Nanobody designs against an archaeal RelE/ParE family toxin

The target, a type II toxin-antitoxin system toxin or possibly one domain of it: MTFTVTLASQPRKFIKKLSEPNLARVFKKLDALSSNPLPKGAKIVEGRREKTYRVRAGDIRILYTVFWEEKVVLISIIDRRPTAYR

The starting binder, a 125-residue nanobody: QVQLVESGGGSVQAGGSLRLSCAASGSTSSIKTLGWFRQAPGKEREGVAALVPYDGSTYYANSVKGRFTVSLDNAKNTVYLQMNSLKPEDTALYYCAAVDEYLFGLAPERNYDYWGQGTQVTVSA

A model of the two together, with the target as the first chain:
Amino acid sequence: MTFTVTLASQPRKFIKKLSEPNLARVFKKLDALSSNPLPKGAKIVEGRREKTYRVRAGDIRILYTVFWEEKVVLISIIDRRPTAYR
Amino acid sequence: QVQLVESGGGSVQAGGSLRLSCAASGSTSSIKTLGWFRQAPGKEREGVAALVPYDGSTYYANSVKGRFTVSLDNAKNTVYLQMNSLKPEDTALYYCAAVDEYLFGLAPERNYDYWGQGTQVTVSA
Repeated sequence: MTFTVTLASQPRKFIKKLSEPNLARVFKKLDALSSNPLPKGAKIVEGRREKTYRVRAGDIRILYTVFWEEKVVLISIIDRRPTAYR
Repeated sequence: QVQLVESGGGSVQAGGSLRLSCAASGSTSSIKTLGWFRQAPGKEREGVAALVPYDGSTYYANSVKGRFTVSLDNAKNTVYLQMNSLKPEDTALYYCAAVDEYLFGLAPERNYDYWGQGTQVTVSA
């Protein structure tokens, strides 16, 4: 079963700011979602109008909605958690 | 701004192989997803294979998985479709397509902006 993963406006802008290693991490996750939109570790995000799931690529979180009939995964937000002290 | 030219089509017996080429020219650095489509007479155009050049991800229709391979030669700006173990039902006009958006998976034709004119593949029983 195959889904088309596509990016909304915010994610398209955000990925332009990522370093090459982080961009590769994100793309690996997006590719995995095209095969299975509900992988291990996907979590439901509360308080969104549409049913929204979240996966992580390191400290980057990826929020998305699945349109099951159209077989589309729409990436709505990609962002980074603030770095903790080291 | 992007031009696509397919070649390599022809006639072959069932079980044979063909390699299609799609040469890209123009603003090729903007291309983020490439696809191969086919249309048999009286049928809708369907996606066959796709490739994301940045990370080399590839996607295939179930009907061709294991028989067809898409690949890219960056130096020549040319994408290939290696078609092995060809069947009569693979007979179609084959199109190369491109878009300046990242698409992960086998996306429908409406997601692609640039198209070649097609190359005919005919597989006889």

The site combined a target strand (T4 to L7) with helical residues, among them hydrophobic I15, L23, F27 and L30 and charged R12, E20 and D31. From the binder's CDR3, F104 hydrogen-bonded backbone to backbone with target V5, Y102 lay against I15 and F27, and A107 rested on T4. From CDR2, Y54 covered L23 and F27 and hydrogen-bonded to E20, while Y59 hydrogen-bonded to D31. Numbering is sequential along each chain and follows no antibody scheme. All structures and outcomes here come from computation, and no affinity was measured.

With L103F in CDR3, predicted affinity was much higher than for the starting binder. The leucine had only grazed target V5 and T6, whereas the phenylalanine lay against T4 and T6. Those threonines point out from the same face of the strand, and a flat ring probably covered them better than a branched side chain could. This design became the current lead.

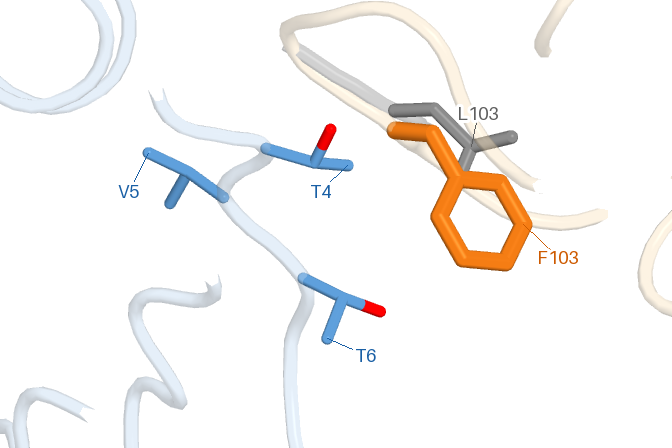
Binder edit L103F beside target T4, V5 and T6, with the old side chain gray, the new one orange and target residues blue. Throughout, dashed lines are the polar contacts of just the one model drawn; the text follows the consensus of the predictions, so the two can differ.

P108S and E109Y, made together in CDR3, were predicted to be very damaging. Neither original residue had a steady contact with the target, yet the variant could not be placed with confidence. Lost side-chain contacts therefore do not explain it. The pair may have disturbed the loop's shape, which proline can help to fix, but neither edit can be blamed individually. Both were dropped.

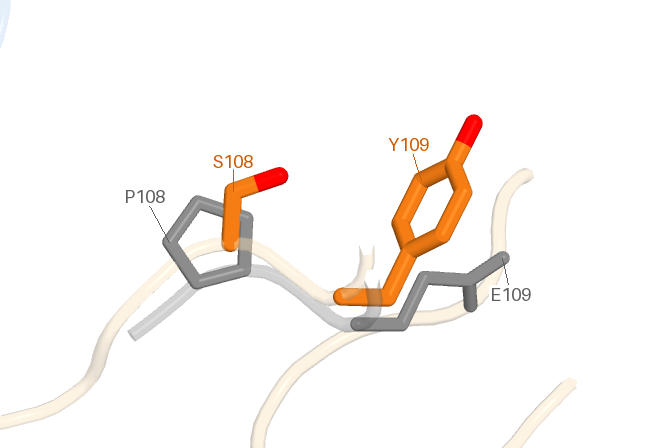
Binder edits P108S and E109Y, with no target residue near enough to be drawn.

The design combining L34V in CDR1 with E101R in CDR3 came out ahead in the prediction. Binder position 34 made no steady target contact before or after. At 101, a salt bridge to target R12 gave way to two positive charges close together, which would normally be unfavorable. The contacts do not explain the gain, and neither edit was tried alone. Both were carried into the current lead.

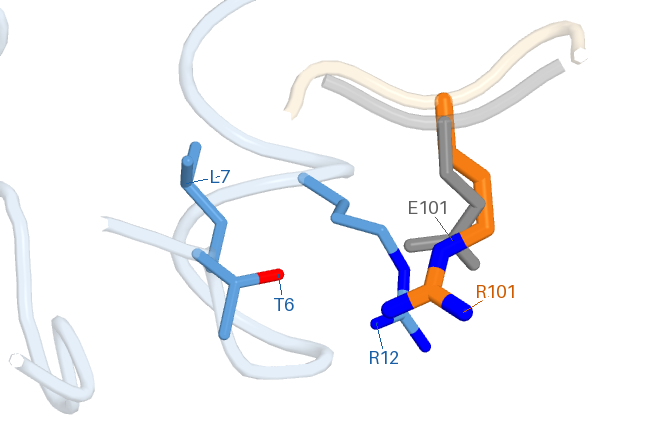
Binder edit E101R with target T6, L7 and R12.

F103S was expected to hurt badly. The ring's contact with target T4 and T6 was exchanged for a model with no reliable binding position. Serine is small and polar, and presumably left too little surface to cover the strand. F103 stayed.

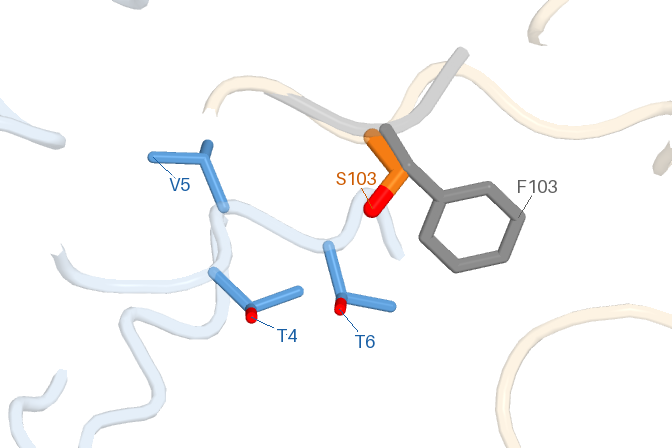
Binder edit F103S next to target T4, V5 and T6.

D55T in CDR2 was predicted to be advantageous. Both aspartate and threonine sat against target F27, so the partner was unchanged. A neutral side chain with a methyl group plausibly suits that aromatic ring better than a carboxylate, which is costly to shield from water. The current lead now carried L34V, D55T, E101R and L103F.

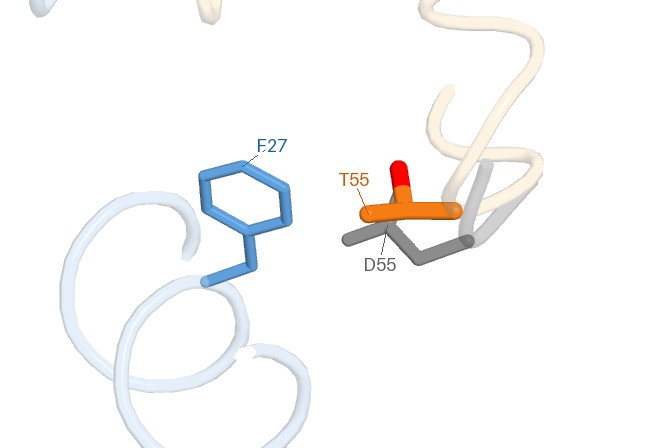
Binder edit D55T beside target F27.

For F103W, predicted affinity was much lower. Tryptophan still lay against target T4 and T6, as phenylalanine had, so the contacts offer no clear cause. The larger ring system may have fitted the space less well. Being aromatic was evidently not enough, and the edit was discarded.

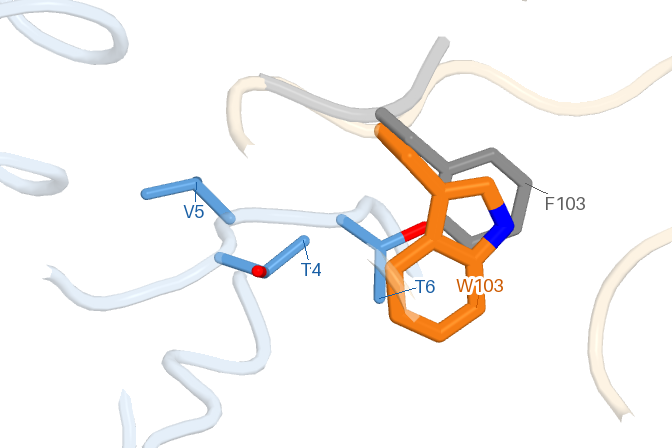
Binder edit F103W against target T4, V5 and T6.

T55D and Y59H, both in CDR2, together came out behind in the prediction. The aspartate kept contact with target F27, and the histidine kept a hydrogen bond to D31 while adding one to S34. Returning to aspartate undid an edit that had helped on its own, which could account for the decline and leaves the histidine's effect unknown. Neither was kept.

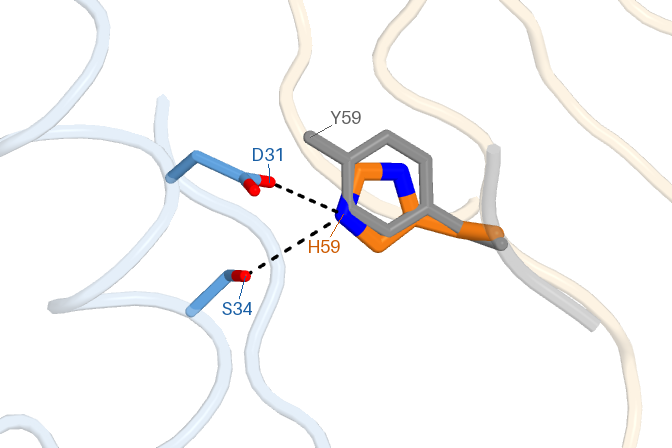
Binder edit Y59H with target D31 and S34.

Y59R was predicted to be strongly damaging. In place of tyrosine's hydrogen bond to target D31, arginine made a salt bridge to it and hydrogen-bonded to its backbone and to S34 and S35. Binder S57 also gained a hydrogen bond to D31. In CDR3, however, Y102 lost a backbone hydrogen bond that it made to T6 in the current lead, and F103 came off T4. The new polar contacts seem to have come at the expense of the fit along the strand, so Y59 remained.

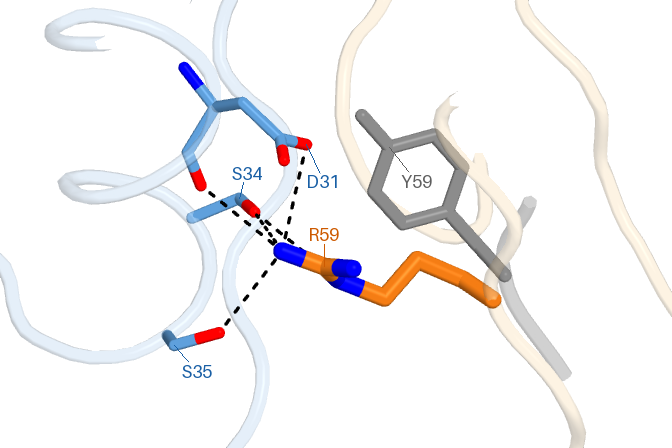
Binder edit Y59R with target D31, S34 and S35.

S57G in CDR2 was predicted to be tolerated, with essentially no change. Serine had only brushed target D31, and glycine made no steady contact, suggesting that this side chain contributed little. With nothing gained, the current lead kept its serine.

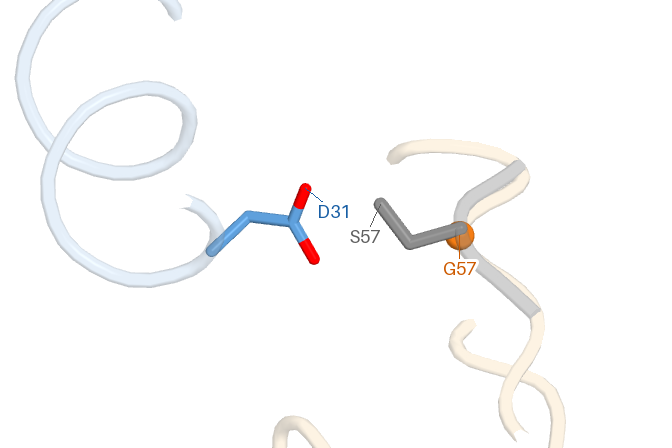
Binder edit S57G near target D31.

The CDR3 edit F104L came out far behind in the prediction. Phenylalanine had nestled among target V5, F27, L30 and D31 while its backbone bonded to V5, linking the strand and helix parts of the site. With leucine, the binder had no dependable placement. Leucine is also hydrophobic, so the ring's size and flat shape probably mattered. F104 was retained.

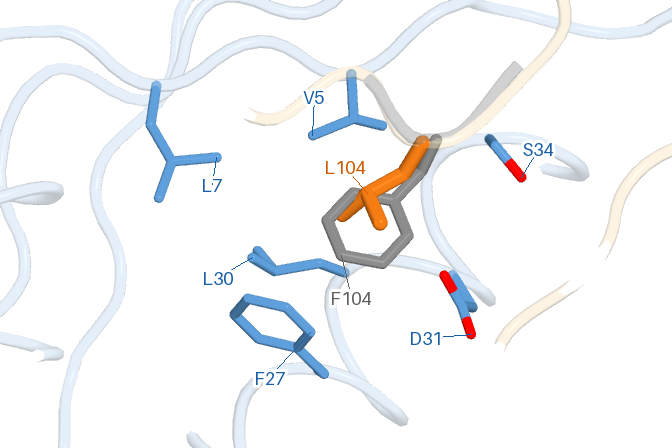
Binder edit F104L among target V5, L7, F27, L30, D31 and S34.

Predicted affinity fell sharply with Y102T, also in CDR3. Tyrosine had reached both target I15 and F27 and made the backbone hydrogen bond to T6. Threonine kept only the F27 contact. A short side chain apparently could not span this hydrophobic patch, and its loss may have loosened the neighboring backbone too. The edit was set aside.

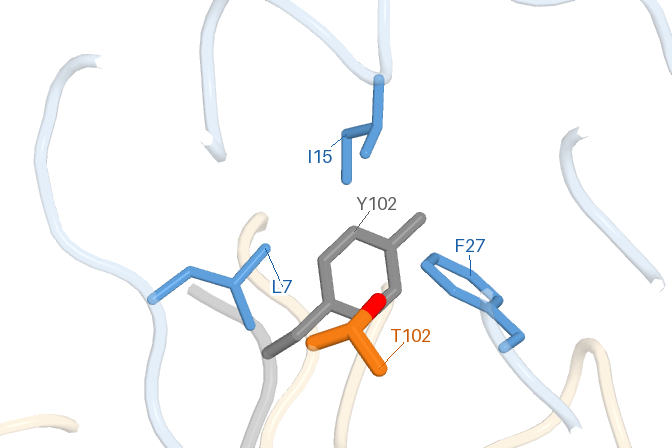
Binder edit Y102T with target L7, I15 and F27.

Y59L was expected to hurt considerably. Leucine has no side-chain group that could replace tyrosine's hydrogen bond to target D31, and the modelled placement became uncertain. Since arginine had also fared poorly despite bonding to D31, tyrosine's shape may matter along with its hydroxyl. The current lead was unchanged.

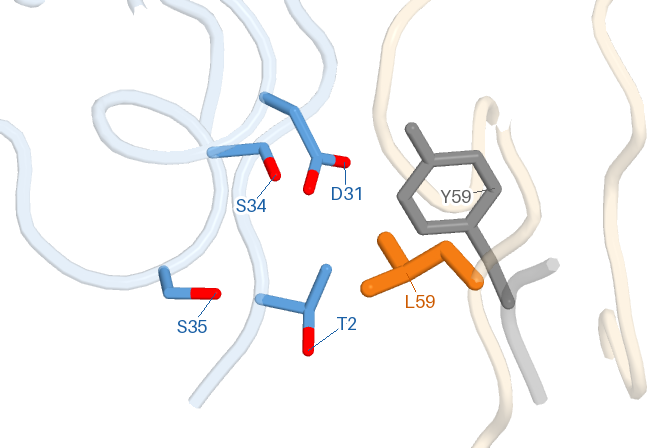
Binder edit Y59L with target T2, D31, S34 and S35.

With Y102D, predicted affinity was far lower. Like threonine, aspartate still touched target F27 but lost I15 and the backbone bond to T6. Binder R101 newly pressed against target R12, without making up the difference. The shared losses point to the missing ring as the likely cause, with a charge beside hydrophobic residues a possible added cost. Y102 stayed.

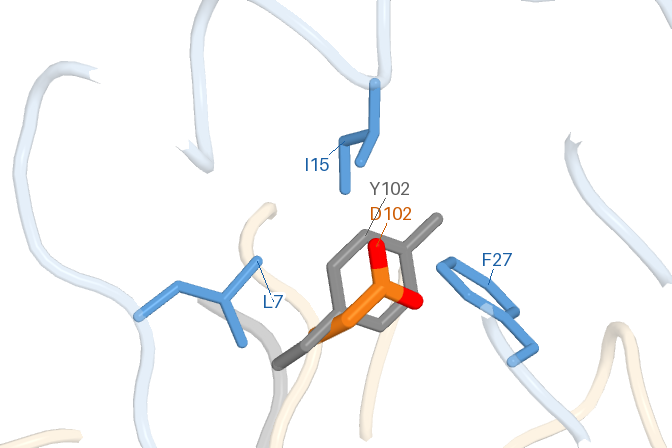
Binder edit Y102D beside target L7, I15 and F27.

S57R came out behind in the prediction. Where serine had scarcely reached target D31, arginine lay against it and formed a salt bridge, so the contacts alone do not account for the decline. An exposed ion pair may not repay the cost of stripping water from it and restraining a long side chain. The edit was not adopted.

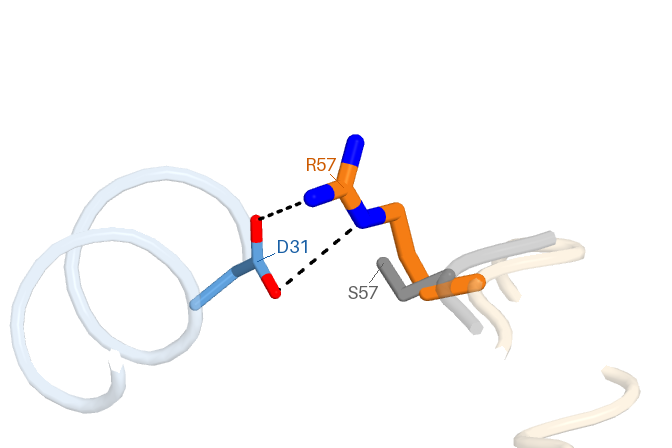
Binder edit S57R beside target D31.

The reversion F103L was expected to hurt. Leucine only skimmed target T4, V5 and T6, and although binder A107 regained contact with T4, Y102 lost its backbone bond to T6. This agreed with the earlier gain from L103F and suggested that the ring also helps seat the adjacent backbone on the strand. Phenylalanine was kept.

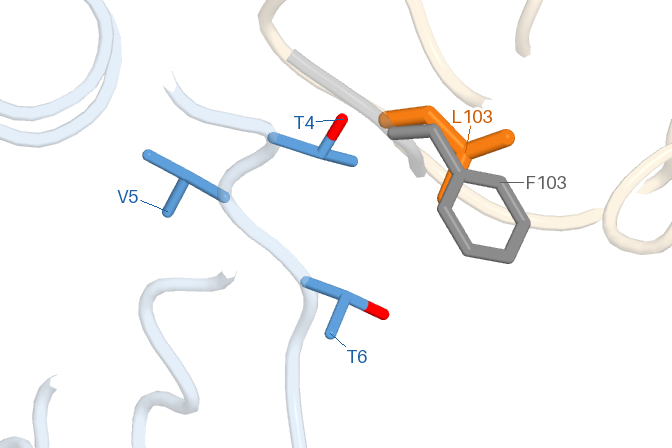
Binder edit F103L along target T4, V5 and T6.

F103G was predicted to be severely damaging. Glycine left no side chain to cover target T4 and T6 and, as with serine, no trustworthy complex emerged. Added loop flexibility may have compounded the loss. The current lead stood.

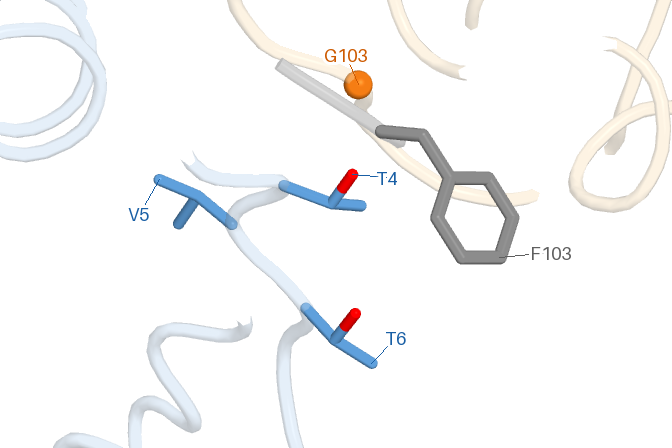
Binder edit F103G by target T4, V5 and T6.

F104K left predicted affinity much lower. The ring that had sat among target V5, F27, L30 and D31 was gone, and the binder could not be positioned reliably. Lysine might in principle pair with D31, but a flexible, charged chain is probably a poor substitute in this mostly hydrophobic spot, where even leucine had fallen short. It was not carried forward.

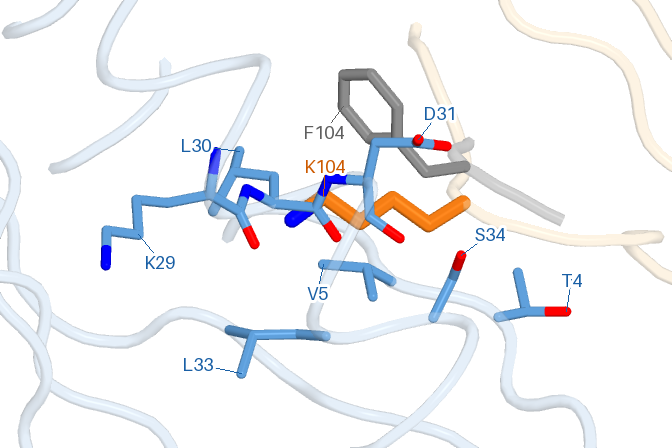
Binder edit F104K, laid onto the earlier design's pose, with target T4, V5, K29, L30, D31, L33 and S34.

The best design overall carried L34V, D55T, E101R and L103F. It came out far ahead of the start in the prediction, with a confidently modelled interface.

Its sequence: QVQLVESGGGSVQAGGSLRLSCAASGSTSSIKTVGWFRQAPGKEREGVAALVPYTGSTYYANSVKGRFTVSLDNAKNTVYLQMNSLKPEDTALYYCAAVDRYFFGLAPERNYDYWGQGTQVTVSA

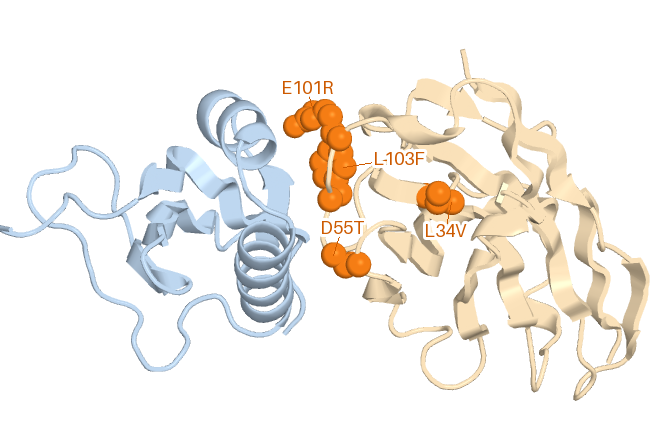
The final complex, with the target pale blue, the binder pale orange and side chains that differ from the start as orange spheres.

For this target, the predictions favor a CDR3 laid along the exposed strand, with backbone hydrogen bonds from binder Y102, F104 and L106 to target T6, V5 and T4 respectively. Aromatic side chains carry that stretch: tyrosine at 102 spanning I15 and F27, phenylalanine at 103 over T4 and T6, and phenylalanine at 104 among V5, F27, L30 and D31. In CDR2, they favor neutral threonine over aspartate at 55, beside F27, and tyrosine at 59, bonded to D31. Binder Y54 retained its contacts with E20, L23 and F27 but was never varied, and V34 and R101 are supported only as a pair.

The predictions argue against smaller or charged replacements for the rings at 102 to 104, tryptophan at 103, leucine at 59, and the combined P108S and E109Y edits. They also argue against reaching for target D31 with arginine at 57 or 59: each formed a salt bridge, and each lowered predicted affinity.